Side-chain preferences of a minibinder against a Flavobacteriales four helix bundle protein

The starting design is a 70-residue minibinder that lays two helices against a largely helical face of its target, a four helix bundle protein from Flavobacteriales. All structures and effects on binding described here are computed predictions rather than measurements.

Target sequence: MMDNLDYNKVFAIKTKQIAISIIKEFSKLPYNEAFSVIRKQVYRSSTSMAANYRARCRARSKAERFSKLSIVIEETDETLFWLEMLEKLNYVQNDILLDLKIKTEEVLKTTSSYRKMLKD

Starting design: MSPKKRRHLKKLEKKGAEFLDAADKFMKAKAKKRENGGTVPDDIDEVASKRADAKQAFEEYLVARREFLS

A model of the two together, with the target as the first chain:
């Protein structure tokens, strides 16, 4: 089983980088009302994902870690949902969306596995 | 504005409002599920339903937008 410190360092950086990439790339896109809603929501969910992963790294109990990971999982899944909507509408370049989806899906799978191990 | 363009504008406005409403309901369902611990079956089902509704409403909005702009 990998050291919790190693996982914390890697995914704290990765979740932050995903959020920054979303803000950077989507800030370039033209305004419309529906996209504005999606952009606002994906900014919120991705930054919350990163912030709650950081909070998970600082958690002092197993129960607190489980709670923060649960929030990370929810926010990561919501981030993936909004990315999938943008992809279906071909609103962002495919290579940018594919990269973000792959990274976000990896975070979702890994954090889901971590939380499952805490329930043991 | 032509009668056809005015009809498409009204449809676009309606579909936009429907998307905004569906997105709000999805967010509220997610918040309720979290408040109840995340494992209540009715909450899980509601989140899935509202997620699907928001997706459909957004897709319909973009169809209406293409029609209005064409």
């Amino acid at each position: 089983m990998m050291d919790n410190l190693d996982y914390n360092k890697v995914f704290a950086i990765k979740t932050k980088q995903i959020a920054i990439s979303i803000i950077k790339e989507f800030s370039k896109l033209p305004y419309n009302e529906a996209f504005s809603v999606i952009r606002k929501q994906v900014y919120r969910s991705s930054t919350s994902m990163a912030a709650n992963y950081r909070a998970r790294c600082r958690a002092r109990s197993k129960a607190e870690r489980f709670s923060k990971l649960s929030i990370v999982i929810e926010e990561t899944d919501e981030t993936l949902f909004w990315l999938e909507m943008l992809e279906k509408l071909n609103y962002v370049q495919n290579d940018i969306l594919l990269d973000l989806k792959i990274k976000t899906e990896e975070v979702l799978k890994t954090t889901s596995s971590y939380r499952k191990m805490l329930k043991d | 504005m032509s009668p056809k363009k005015r009809r498409h504008l009204k449809k676009l406005e309606k579909k936009g409002a429907e998307f905004l409403d569906a997105a709000d309901k999805f967010m509220k369902a997610k918040a309720k599920k979290r408040e109840n611990g995340g494992t209540v079956p009715d909450d899980i089902d509601e989140v899935a339903s509202k997620r699907a509704d928001a997706k459909q409403a957004f897709e319909e909005y973009l169809v209406a937008r293409r029609e209005f702009l064409s």

On the binder's first helix, Phe19 and Leu20 meet target Val37, with Phe19 also reaching target Ile38 and Met85. Binder Phe26 rests on target Phe81, and binder Met27 on target Gln41 and Trp82. From the second helix, Phe58, Tyr61 and Leu62 together cover target Ala34, Ile38, Met85 and Leu89, while binder arginines pair with acidic residues beside this hydrophobic surface. Each mutant is compared with the parent, the best design so far, and a swap is kept only if it improves on it.

1. Arg51Phe is predicted to destabilize the complex. In the parent, this second-helix arginine forms a salt bridge with target Asp77 and lies against target Phe81. A phenyl ring cannot replace the charge pairing, which may be why the mutant has no reliable placement on the target.

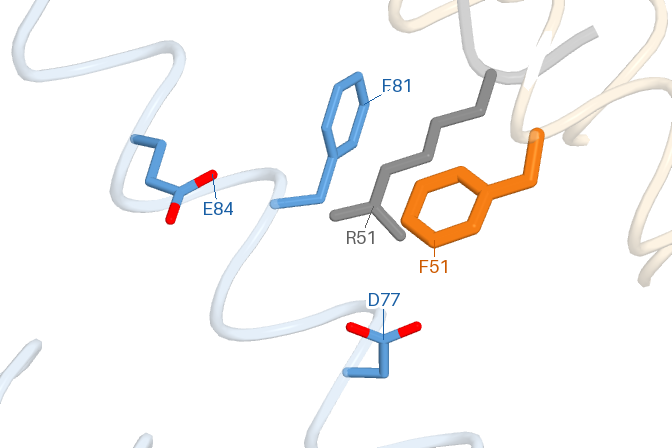
Arg51Phe near target Asp77, Phe81 and Glu84, with the old side chain in gray, the new one in orange and target residues in blue. These views use one predicted model apiece and draw its polar contacts as dashes; the discussion ignores those that don't recur across predictions.

2. With Tyr61Lys, the modelled interface deteriorates. The second-helix tyrosine covers target Ala34, whereas the lysine mutant docks uncertainly. A flexible, charged chain is probably a poorer cover for this small nonpolar residue.

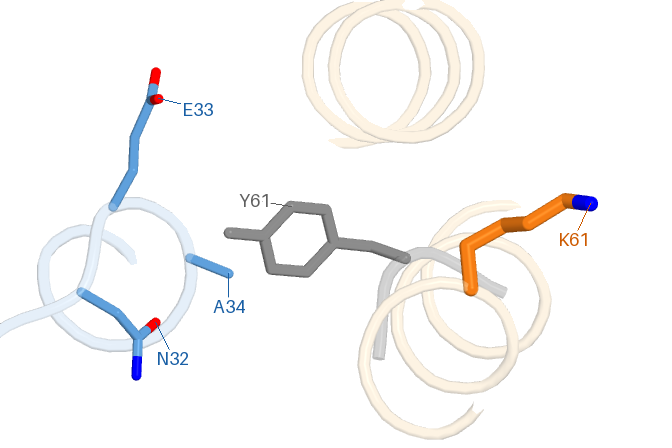
Tyr61Lys, superposed on the parent's pose, with target Asn32, Glu33 and Ala34.

3. Glu13Leu, on the first helix, is disfavored by the calculation. The glutamate has no persistent partner on the target, yet the mutant lacks a well-defined binding mode. The contacts do not explain this result.

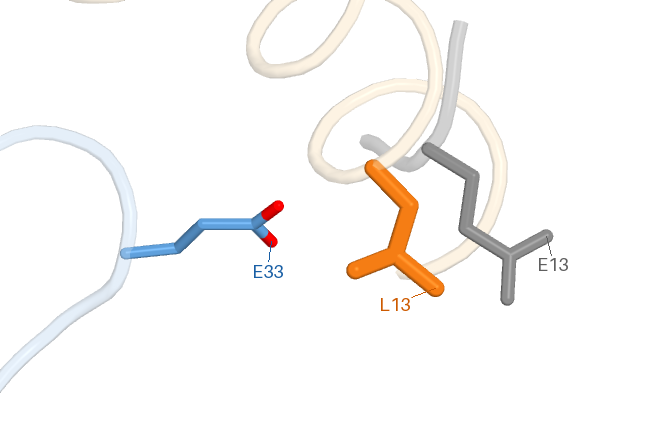
Glu13Leu beside target Glu33.

4. After Ala54Arg, the modelled interaction gets weaker. This second-helix alanine only grazes target Met85, and the mutant cannot be placed with confidence. There may be too little room here for a long, charged side chain.

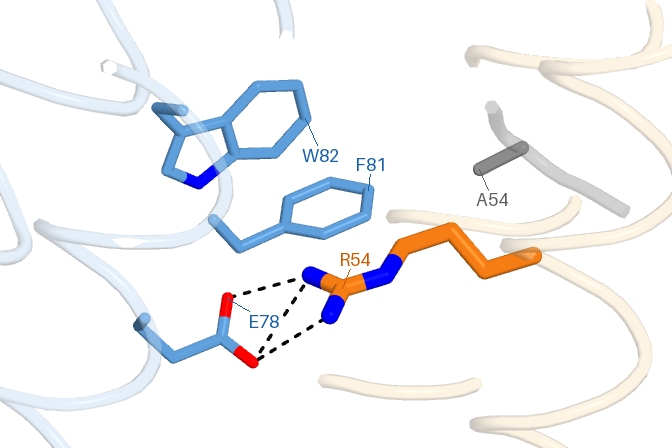
Ala54Arg with target Glu78, Phe81 and Trp82.

5. Leu12Lys is predicted to stabilize the complex greatly, and the mutant becomes the parent. The first-helix leucine makes no lasting target contact, whereas the lysine forms a salt bridge with target Glu33. Binder Tyr61 now also packs against Glu33 and hydrogen-bonds to it. Engaging this glutamate appears to outweigh the loss of a bridge between binder Arg34 and target Glu74.

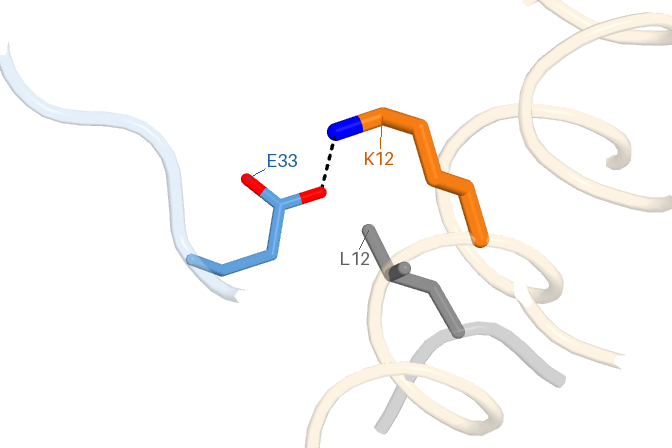
Leu12Lys and target Glu33.

6. Glu59Trp makes the modelled interface deteriorate sharply. The second-helix glutamate pairs with target Lys88, and with tryptophan in its place the pose becomes uncertain. Loss of the complementary charge is a likely cause, though added bulk may contribute.

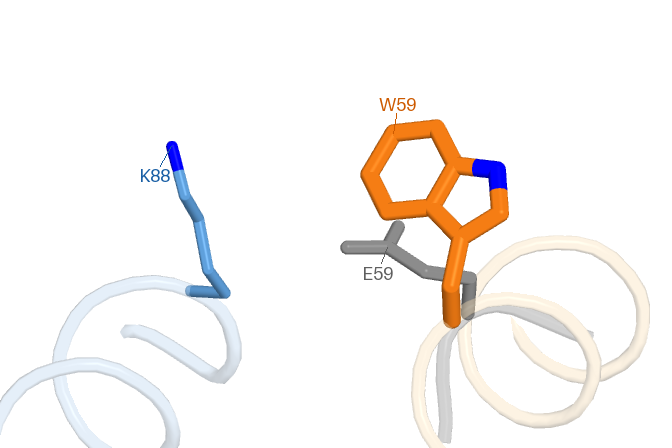
Glu59Trp next to target Lys88.

7. Phe58Met is strongly disfavored by the calculation. The parent's ring reaches from the second helix to target Ile38, Met85 and Leu89, while the mutant finds no dependable fit. Since methionine is also nonpolar, this patch seems to need the breadth and rigidity of the ring.

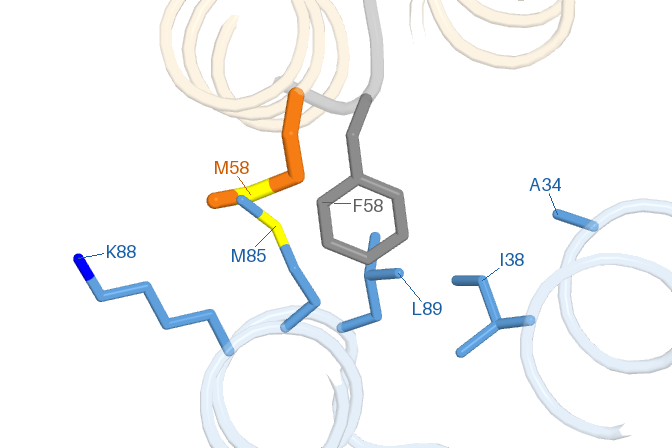
Phe58Met among target Ala34, Ile38, Met85, Lys88 and Leu89.

8. With Leu62Trp, one turn further along, the modelled interaction gets much weaker. Leucine sits against target Lys88 and Leu89, but no trustworthy arrangement emerges for tryptophan. The indole is plausibly too large for the space.

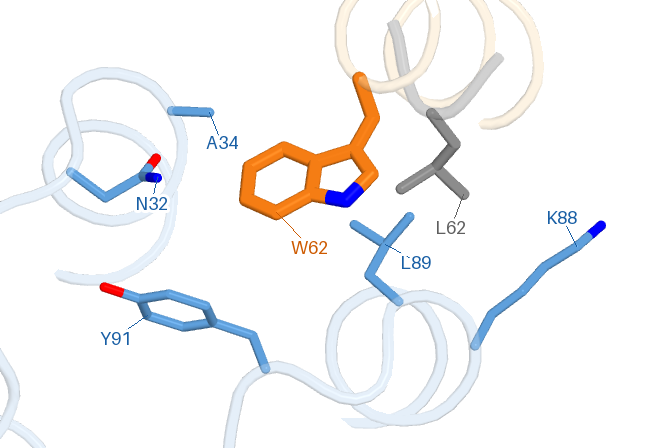
Leu62Trp with target Asn32, Ala34, Lys88, Leu89 and Tyr91.

9. Lys12Tyr is predicted to destabilize the complex severely. It removes the salt bridge to target Glu33 and leaves the binder's position unresolved. Both tyrosine and leucine fare far worse than lysine here, which points to positive charge as the useful property.

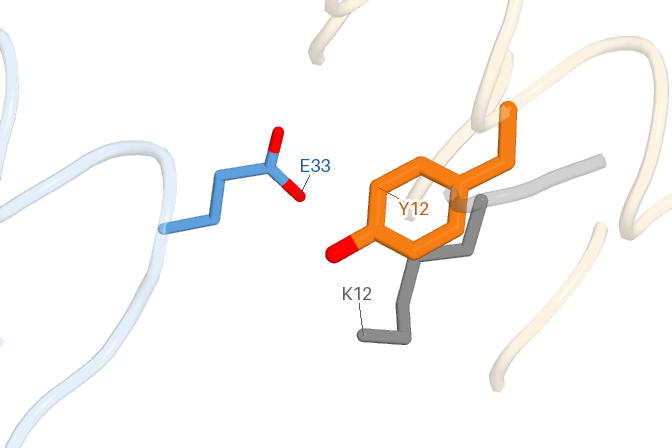
Lys12Tyr beside target Glu33.

10. Glu59Tyr is heavily disfavored by the calculation. The bridge to target Lys88 disappears, and tyrosine establishes no consistent contact in return. Together with the tryptophan mutant, this suggests that an aromatic ring cannot stand in for the carboxylate.

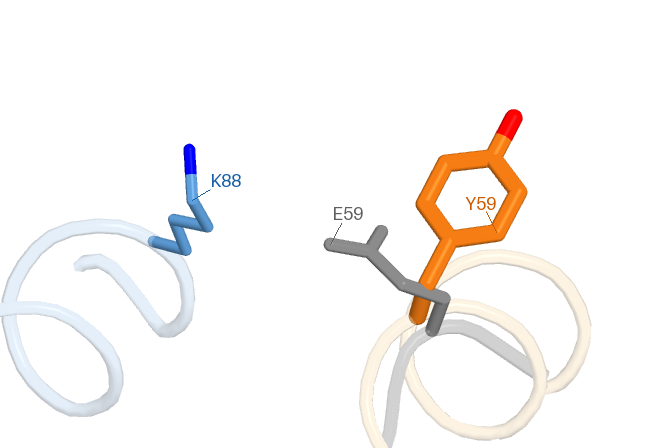
Glu59Tyr and target Lys88.

11. With Ala23Val, the modelled interface improves greatly, and the swap joins Lys12 in the parent. The first-helix alanine only brushes target Val37 and Trp82, whereas valine packs against both and against target Gln41. Its two extra methyl groups probably fill a gap between the helices.

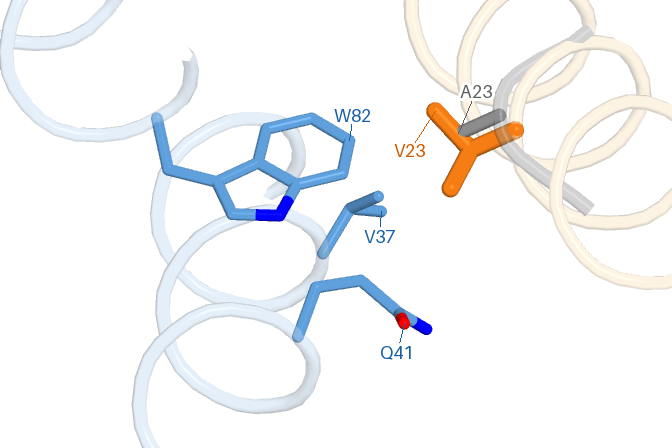
Ala23Val with target Val37, Gln41 and Trp82.

12. Val23Leu makes the modelled interaction much weaker. Leucine retains target Trp82 but loses Val37 and Gln41. Binder Phe19 also comes away from target Ala34, Val37 and Ile38, and binder Lys30 approaches the like-charged target Arg44. If alanine underfills this site, leucine seems to overfill it and displace its neighbors.

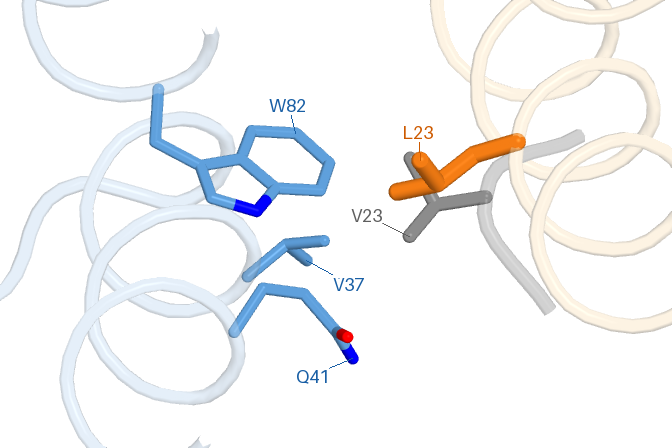
Val23Leu among target Val37, Gln41 and Trp82.

13. Asp45Ala leaves the modelled interface essentially unchanged and is not kept. Neither side chain at this second-helix position engages the target steadily, which is consistent with the neutral outcome.

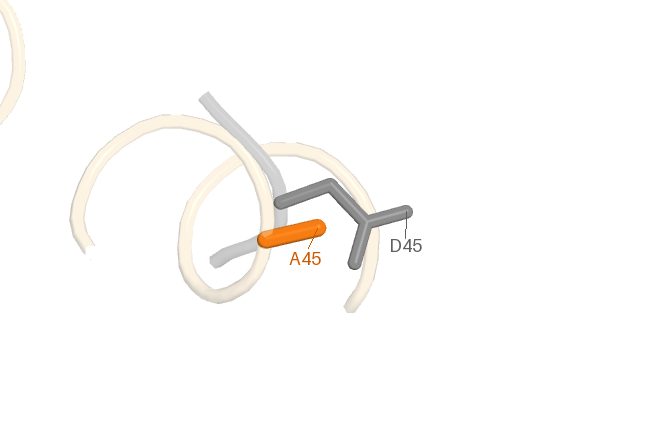
Asp45Ala, with no target residue near enough to be drawn.

14. Arg51Val is predicted to destabilize the complex greatly. Arginine bridges to target Asp77 and leans on target Phe81, while the valine mutant has no settled pose. As with phenylalanine, a nonpolar replacement apparently cannot match arginine's combination of reach and charge.

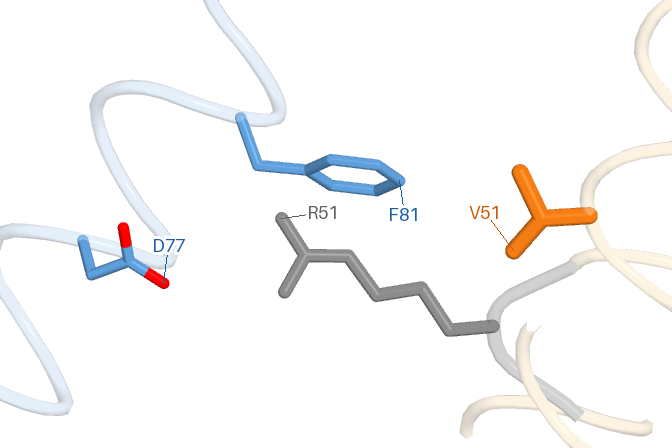
Arg51Val, superposed on the parent's pose, with target Asp77 and Phe81.

15. Arg34Glu is neither favored nor disfavored by the calculation, so the parent stands. In the current parent, this first-helix arginine again pairs with target Glu74, whereas glutamate puts a negative charge near target Glu74 and Glu75. Binder Met27 also loses target Glu78, and binder Lys30 nears target Arg44. These seemingly adverse changes do not explain the tolerance, although solvent may screen the charges.

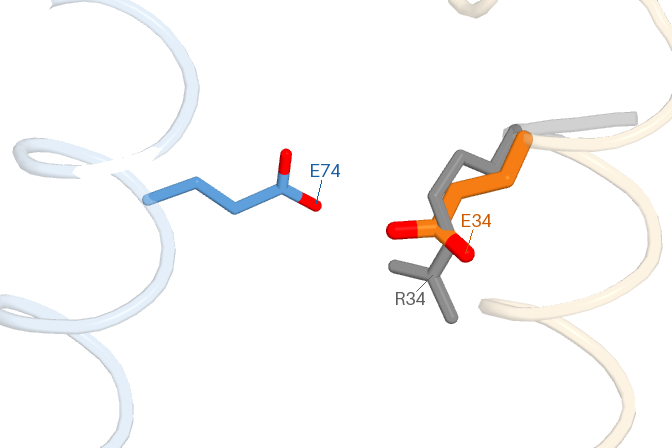
Arg34Glu next to target Glu74.

16. After Lys30Thr, the modelled interaction is about as strong as before, and lysine is retained. Threonine gives up the first helix's salt bridge to target Glu78 without finding another partner, and binder Arg34 comes close to target Arg44. This bridge, too, appears to contribute little overall.

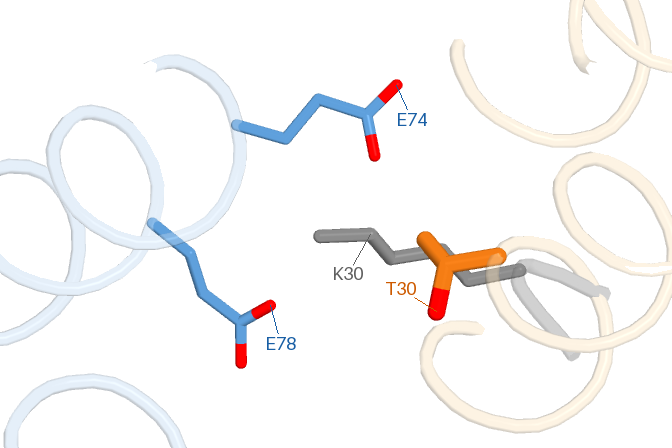
Lys30Thr with target Glu74 and Glu78.

17. Leu20Ala is favored by the calculation and is carried forward. The first-helix leucine rests on target Val37, which alanine scarcely reaches. Reduced contact does not itself explain the gain, but a smaller residue may let neighboring binder Phe19 and Val23 settle more comfortably.

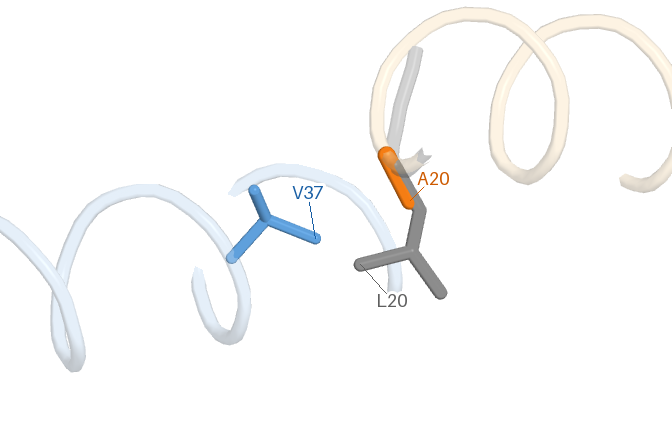
Leu20Ala beside target Val37.

The best design of the series combines Leu12Lys, Leu20Ala and Ala23Val. The calculation strongly favors it over the start, and its interface is predicted with confidence.

Final design: MSPKKRRHLKKKEKKGAEFADAVDKFMKAKAKKRENGGTVPDDIDEVASKRADAKQAFEEYLVARREFLS

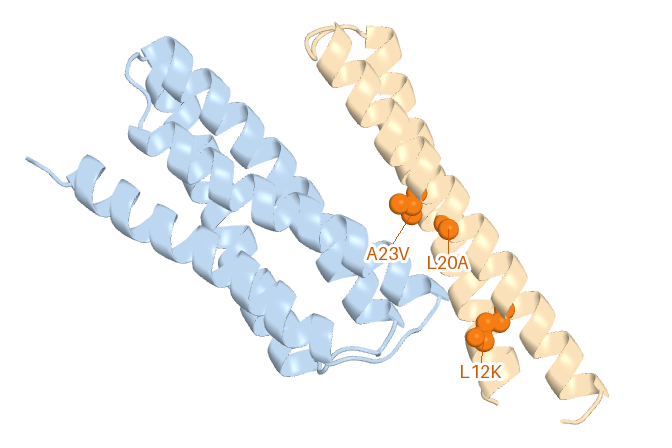
The final complex, with the target in pale blue, the binder in pale orange and the side chains that differ from the start as orange spheres.

Against this target, the predictions favor a closely fitted hydrophobic core. Binder Phe19 and Phe58 cover the patch around target Ile38 and Met85, and binder Phe26 and Met27 cover target Phe81 and Trp82, although of these four only Phe58 is tested by a swap. On the binder, the preferred residues are a ring at 58, valine rather than alanine or leucine at 23, tyrosine at 61, leucine at 62 and, alongside Val23, alanine at 20.

Around that core, the predictions favor complementary charges: binder Lys12 for target Glu33, binder Glu59 for target Lys88, and binder Arg51 near target Asp77 and Phe81, though the final model retains only its packing on Phe81. Binder positions 30, 34 and 45 tolerate the swaps tried. The changes to avoid are uncharged replacements at binder positions 12, 51 and 59, loss of the rings at 58 and 61, and oversized side chains at 23, 54 and 62.